The site on this STAS/SEC14 domain-containing protein from Corallococcus poses a problem of covering grease: leucines, valines and phenylalanines from its helices and strands form a nonpolar surface with polar groups around the edge. The binder that must fit it is a 64-residue, three-helix minibinder. All the complexes here are computed models, and every binding outcome is a prediction drawn from them.

The target sequence: MAVLREWVFGTQRVSLEDSDILWIKVRGAFSETDVRELVDLFHELEAGPDKPLYLVADLSTSEGLSVAPRKYLAKHLSPTWFRAVCFFGAKRTHREVLRALVAVVNFTSGTRVEAEFVDSEARARAWLESHRRRQQAAPR

The starting binder, our first baseline: MSEDDFLVRVIELAVEEAKRRIRELRRDGMSLSDAAYAVLFIPFFNPDFAPEFERRARRRARRR

The first mutant combines A36N and F41W in binder helix 2. Ala36 grazes target Val105, Ser109 and Thr111, while Phe41 rests on target Leu77, Phe82 and Val85. The pair is predicted to reduce affinity and is dropped. Trp41 keeps the same partners and Asn36 meets Val105, but binder Ile42 and Phe44 lose contacts, suggesting disturbed packing nearby.

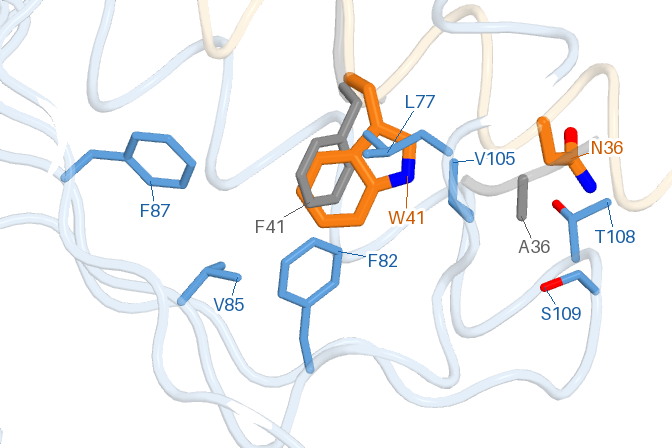
F41W and A36N near target Leu77, Phe82, Val85 and Val105, with old side chains gray, new ones orange and target residues blue. These views use one predicted model apiece and draw its polar contacts as dashes; only those that persist from model to model count as bonds in the text.

L40F and F41V alter that same phenylalanine and its neighbor Leu40, which sits against target Leu101, Val102, Val105 and Val113. The modeled verdict is a severely impaired binder, with no reliable placement. Enlarging one side chain while shrinking the next may spoil the fit.

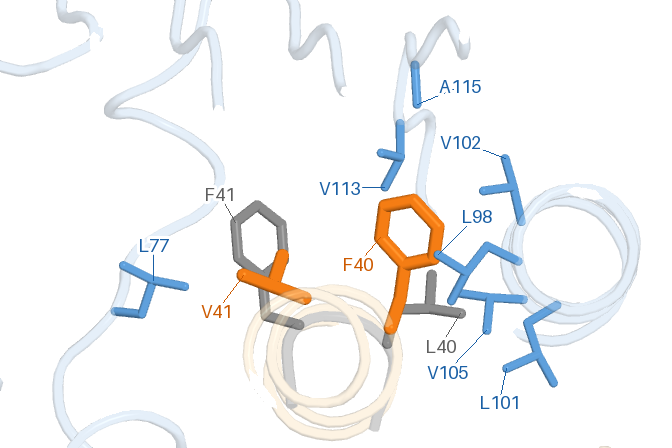
L40F and F41V with target Leu77, Leu101, Val102 and Val113.

F49M replaces a helix 3 ring lying on target Leu98 and Leu101. Computed against the baseline, it is strongly negative for binding. No convincing complex emerges; perhaps flexible methionine cannot supply the ring's broad, rigid face.

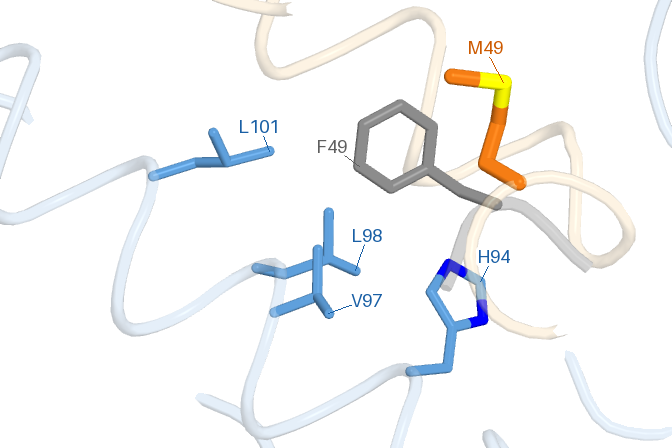
F49M beside target Leu98 and Leu101.

L40A shortens Leu40, and F45D replaces a residue that touches target Phe30 and Phe87 and makes a backbone hydrogen bond with Ser62. Predicted affinity falls sharply, and the pose becomes uncertain. Lost nonpolar surface and a buried carboxylate could both contribute.

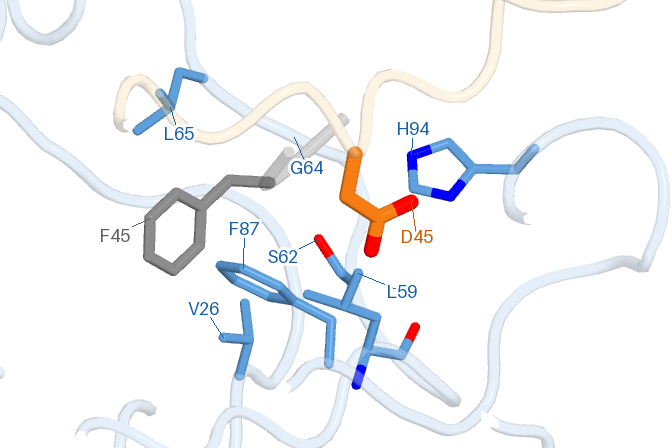
F45D, laid onto the baseline pose, near target Val26, Ser62 and Phe87.

D28E lengthens a helix 1 side chain that has no stable target contact. The affinity prediction is flat, so the baseline stands. Glu28 keeps the charge and likewise finds no partner.

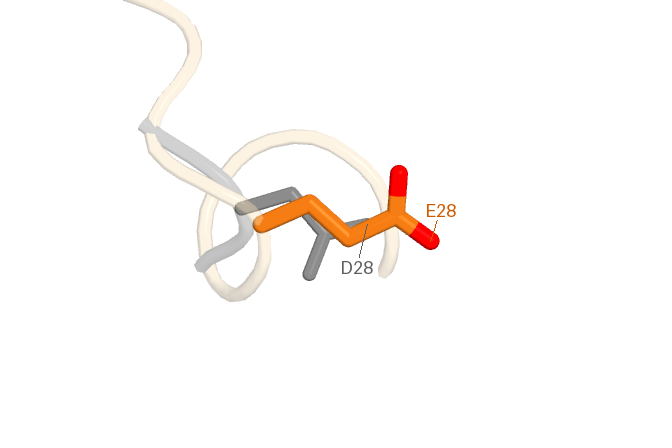
D28E, with no target residue near enough to draw.

Next come F6L and F44M. Binder Phe6 has no steady partner, whereas Phe44 lies among target Phe87, Leu98, Val102, Val113, Ala115 and Phe117. This mutant is expected to bind better and becomes the baseline. Leu6 stays off the interface; Met44 contacts target Val85, Phe87, Leu98 and Phe117, and takes over from binder Pro43 a backbone hydrogen bond to target His94. Methionine may adapt better to this pocket, though neither mutation is tested alone.

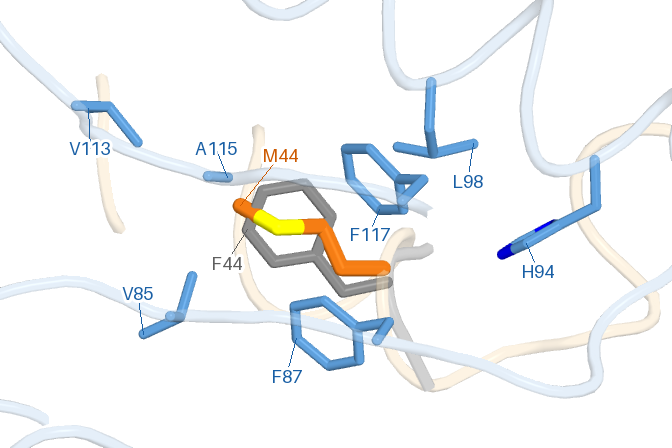
F44M among target Val85, Phe87, His94, Leu98 and Phe117.

A14K and L32F change an alanine that brushes target Val97 and Leu101 and a leucine resting on target Ser109 and Thr111. The combination is predicted to be strongly affinity-reducing. Without a trustworthy pose, I can only suspect the charge beside a nonpolar patch, the added bulk, or both.

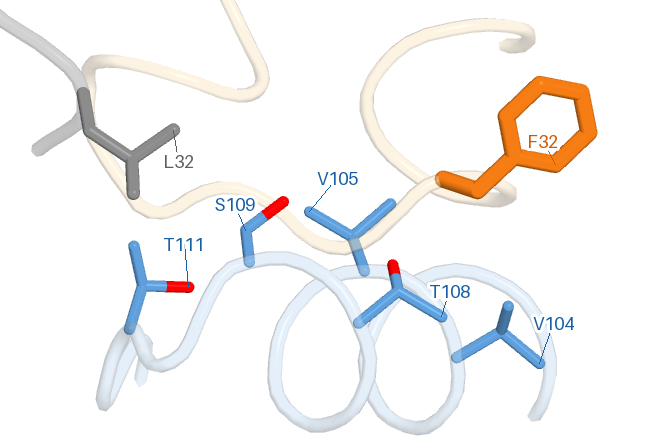
L32F, laid onto the baseline pose, near target Val105, Ser109 and Thr111.

V10T swaps a methyl for a hydroxyl where helix 1 meets target Val97. The modeled verdict is an improved binder, and the mutation is kept. Thr10 touches Val97 more lightly, and binder Ile42 loses target Ala74, so the contacts do not explain the gain.

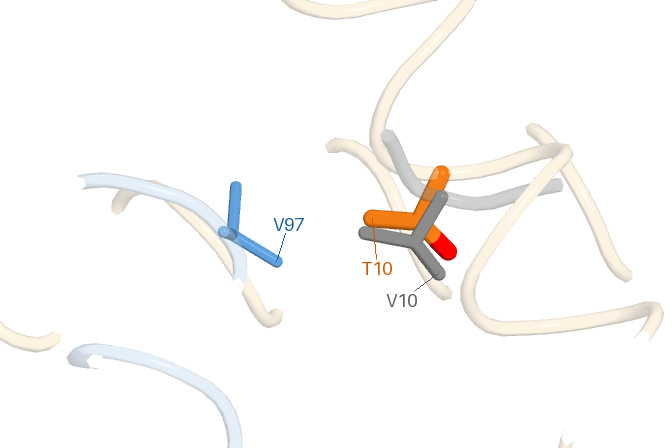
V10T beside target Val97.

In L7F with A50S, the old leucine skims target Glu96 and Val97, and the alanine sits against target Thr93 and Val97. The computed outcome is negative for binding relative to the baseline. Yet Phe7 engages its partners more fully, and Ser50 hydrogen-bonds to target His94. That bond may not repay stripping water from the hydroxyl, although the ring could equally be responsible.

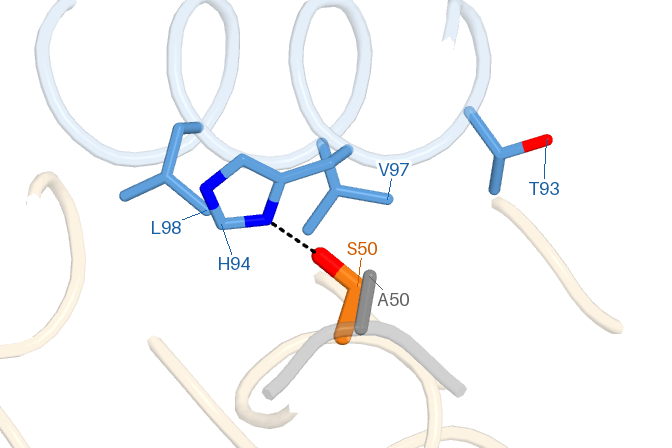
A50S near target Thr93, His94 and Val97.

R21Q removes a positive charge on helix 1 that lies close to target Arg70. Predicted affinity is maintained, and the baseline keeps its arginine. Gln21 does hydrogen-bond to Arg70; perhaps water already screens the original repulsion and competes with the new bond.

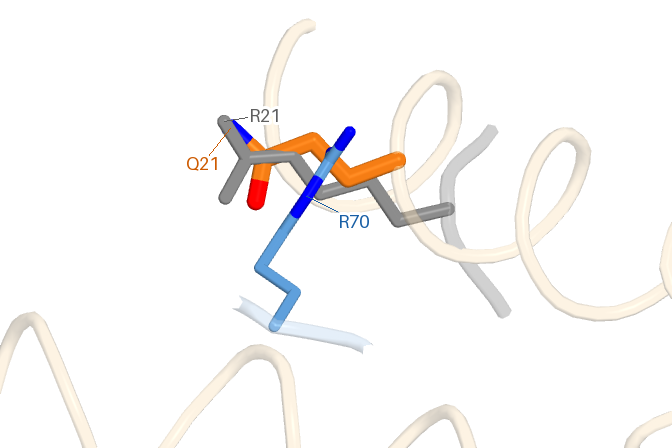
R21Q beside target Arg70.

P43A replaces a helix 2 proline in glancing contact with target His94 and Leu98. The affinity prediction goes up, and Ala43 joins the baseline. It only brushes those residues and Leu101, while binder Leu25 gains target Ala74 and binder Glu54 gains target Thr93. The benefit may come from the backbone, since alanine restores an amide hydrogen and suits a helix.

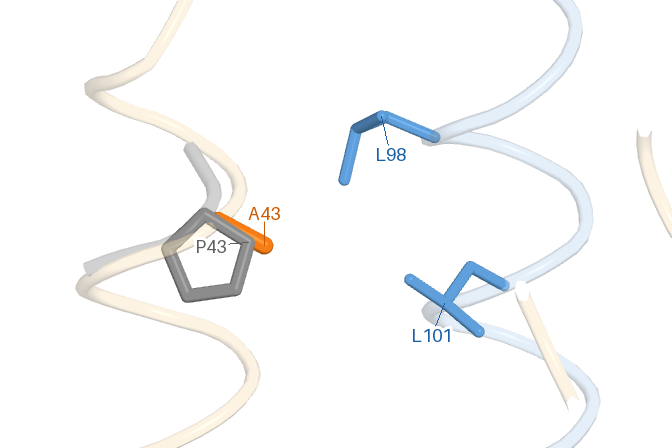
P43A near target Leu98 and Leu101.

V15P and L40E change a valine lying on target Leu101 and Val104 and the leucine covering target Leu101, Val102, Val105 and Val113. The mutant is expected to be far less able to bind and cannot be placed with confidence. Proline probably disrupts helix 1, and glutamate would be costly to bury.

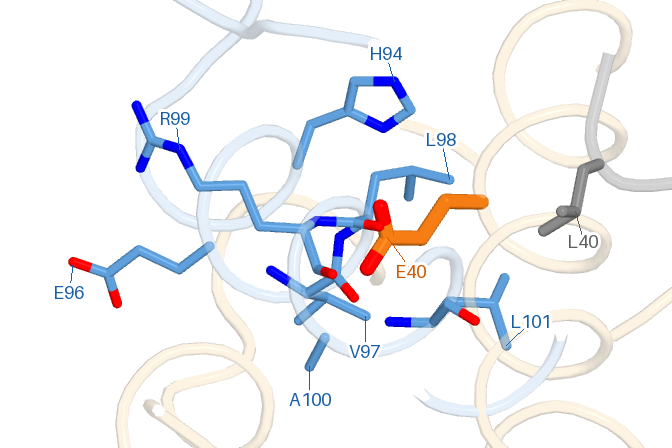
L40E, laid onto the baseline pose, with target Val97, Leu98 and Leu101.

A50N puts an amide where the binder's methyl meets target Thr93, His94 and Val97. It is predicted to reduce affinity greatly. Asn50 holds no steady contact, and binder Thr10, Ile11 and Val15 each lose one with that target helix. A poorly accommodated polar group seems to shift the binder.

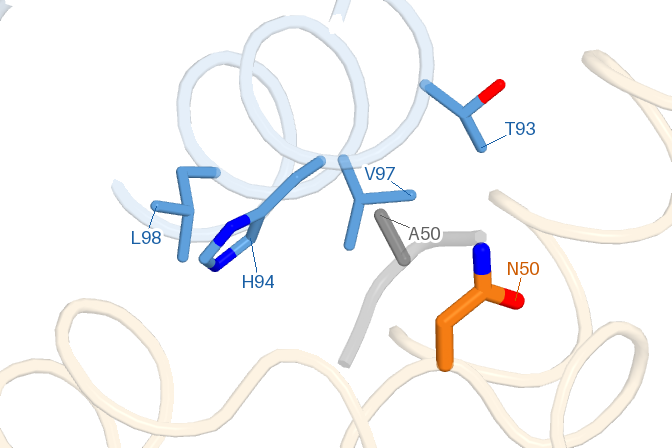
A50N with target Thr93, His94 and Val97.

Y37T and A50F revisit that alanine along with Tyr37, which spans target Leu77, Pro79, Thr111 and Val113. The modeled verdict is an impaired binder. Thr37 retains only Pro79 and Val113; Phe50 finds target His94, Val97 and Leu98, but helix 1 loses contacts with target Leu101. Either the missing tyrosine or wedging by the new ring could account for it.

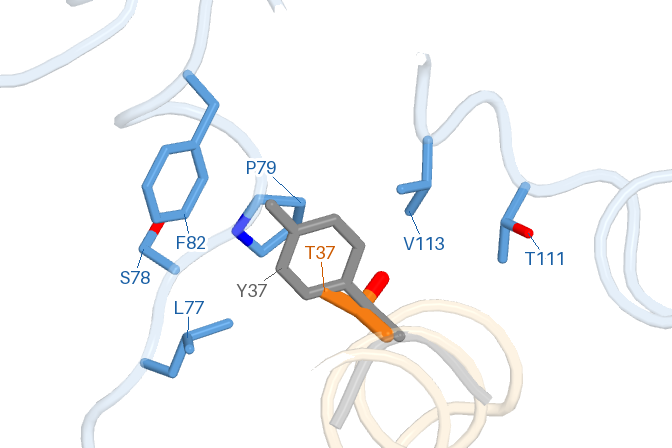
Y37T near target Leu77, Pro79, Thr111 and Val113.

F41Y adds a hydroxyl to a ring now touching target Leu55, Leu73, Leu77 and Phe82, while I42A trims a side chain leaning on target Arg70. Computed against the baseline, the pair is positive for binding, and both are carried forward. Tyr41 contacts target Leu77, Phe82, Val85 and Val113, Ala42 still reaches Arg70, and binder Tyr37 gains a hydrogen bond to the backbone of target Arg112. Together the mutations appear to reseat helix 2.

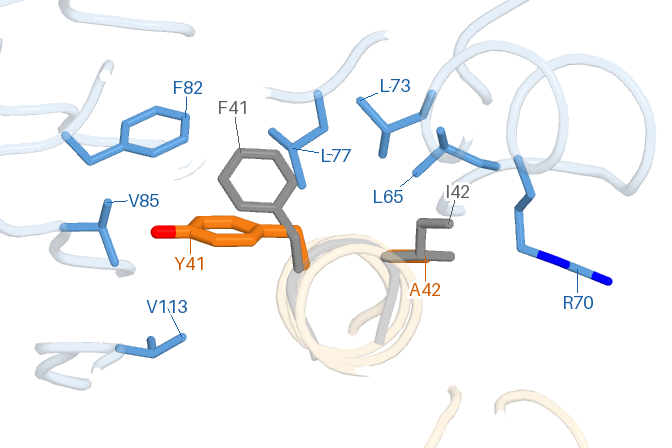
F41Y and I42A with target Arg70, Leu77, Phe82, Val85 and Val113.

Y37M replaces the tyrosine making that bond, which also lies on target Pro79, Thr111 and Val113. Predicted affinity decreases. Met37 preserves those packing partners but loses the hydrogen bond, suggesting that tyrosine offers more here than nonpolar bulk.

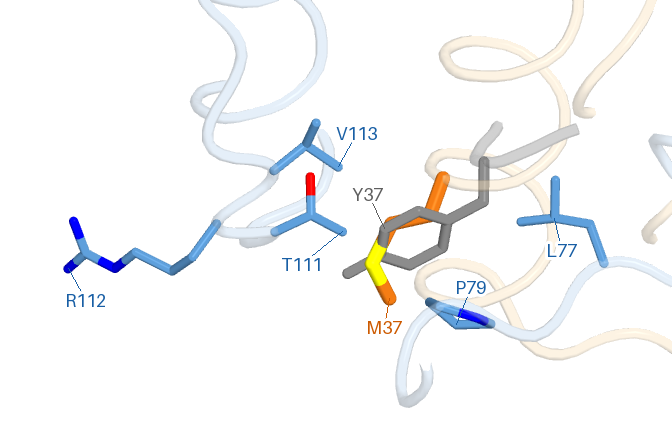
Y37M beside target Pro79, Thr111, Arg112 and Val113.

Y41E puts a carboxylate in place of the ring among target Leu77, Phe82, Val85 and Val113. The affinity prediction goes down. Glu41 keeps only Leu77, and binder Tyr37 loses its bond to target Arg112, so the ring probably both fills this pocket and helps position its neighbor.

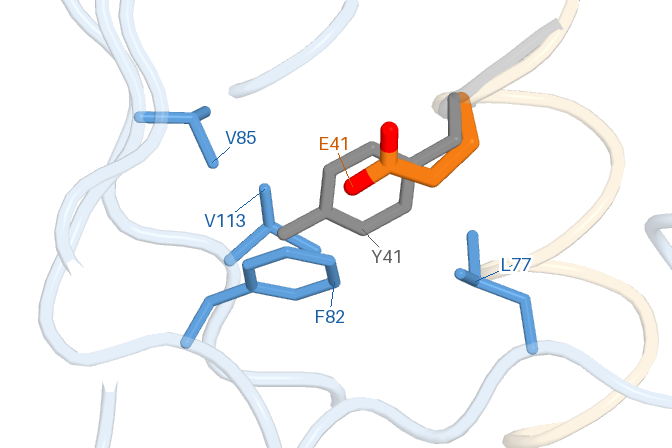
Y41E among target Leu77, Phe82, Val85 and Val113.

The best design carries F6L, V10T, F41Y, I42A, P43A and F44M. Its interface is confidently modeled, and it is predicted to bind far better than the starting binder.

Its sequence: MSEDDLLVRTIELAVEEAKRRIRELRRDGMSLSDAAYAVLYAAMFNPDFAPEFERRARRRARRR

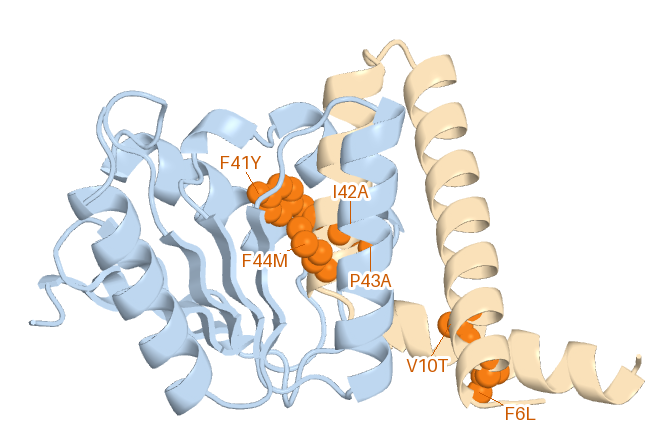
The final complex, with the target pale blue, the binder pale orange and side chains that differ from the start as orange spheres.

For this target, the predictions favor a largely nonpolar face on binder helix 2: leucine at 40, an aromatic at 41, methionine at 44, and phenylalanine at 45 reaching target Phe30 and Phe87. Hydrogen bonds supplement it, from binder Tyr37 to the backbone of target Arg112, with further backbone bonds linking binder 44 and 45 to target His94 and Ser62. Alanine is favored at 43, and tyrosine at 41 together with alanine at 42; the evidence for Met44 comes only alongside Leu6. On the flanks, binder Ile11, Val15, Phe49 and Ala50 cover the target helix bearing Val97 and Leu101, with a ring preferred at 49, a methyl at 50 and threonine at nearby 10.

The predictions argue against charge at binder 41, asparagine at 50 and giving up the rings at 37 or 49. Less directly, from paired mutations, they disfavor acids at 40 and 45, lysine at 14 and proline at 15. An added hydrogen bond is not by itself enough to improve predicted binding.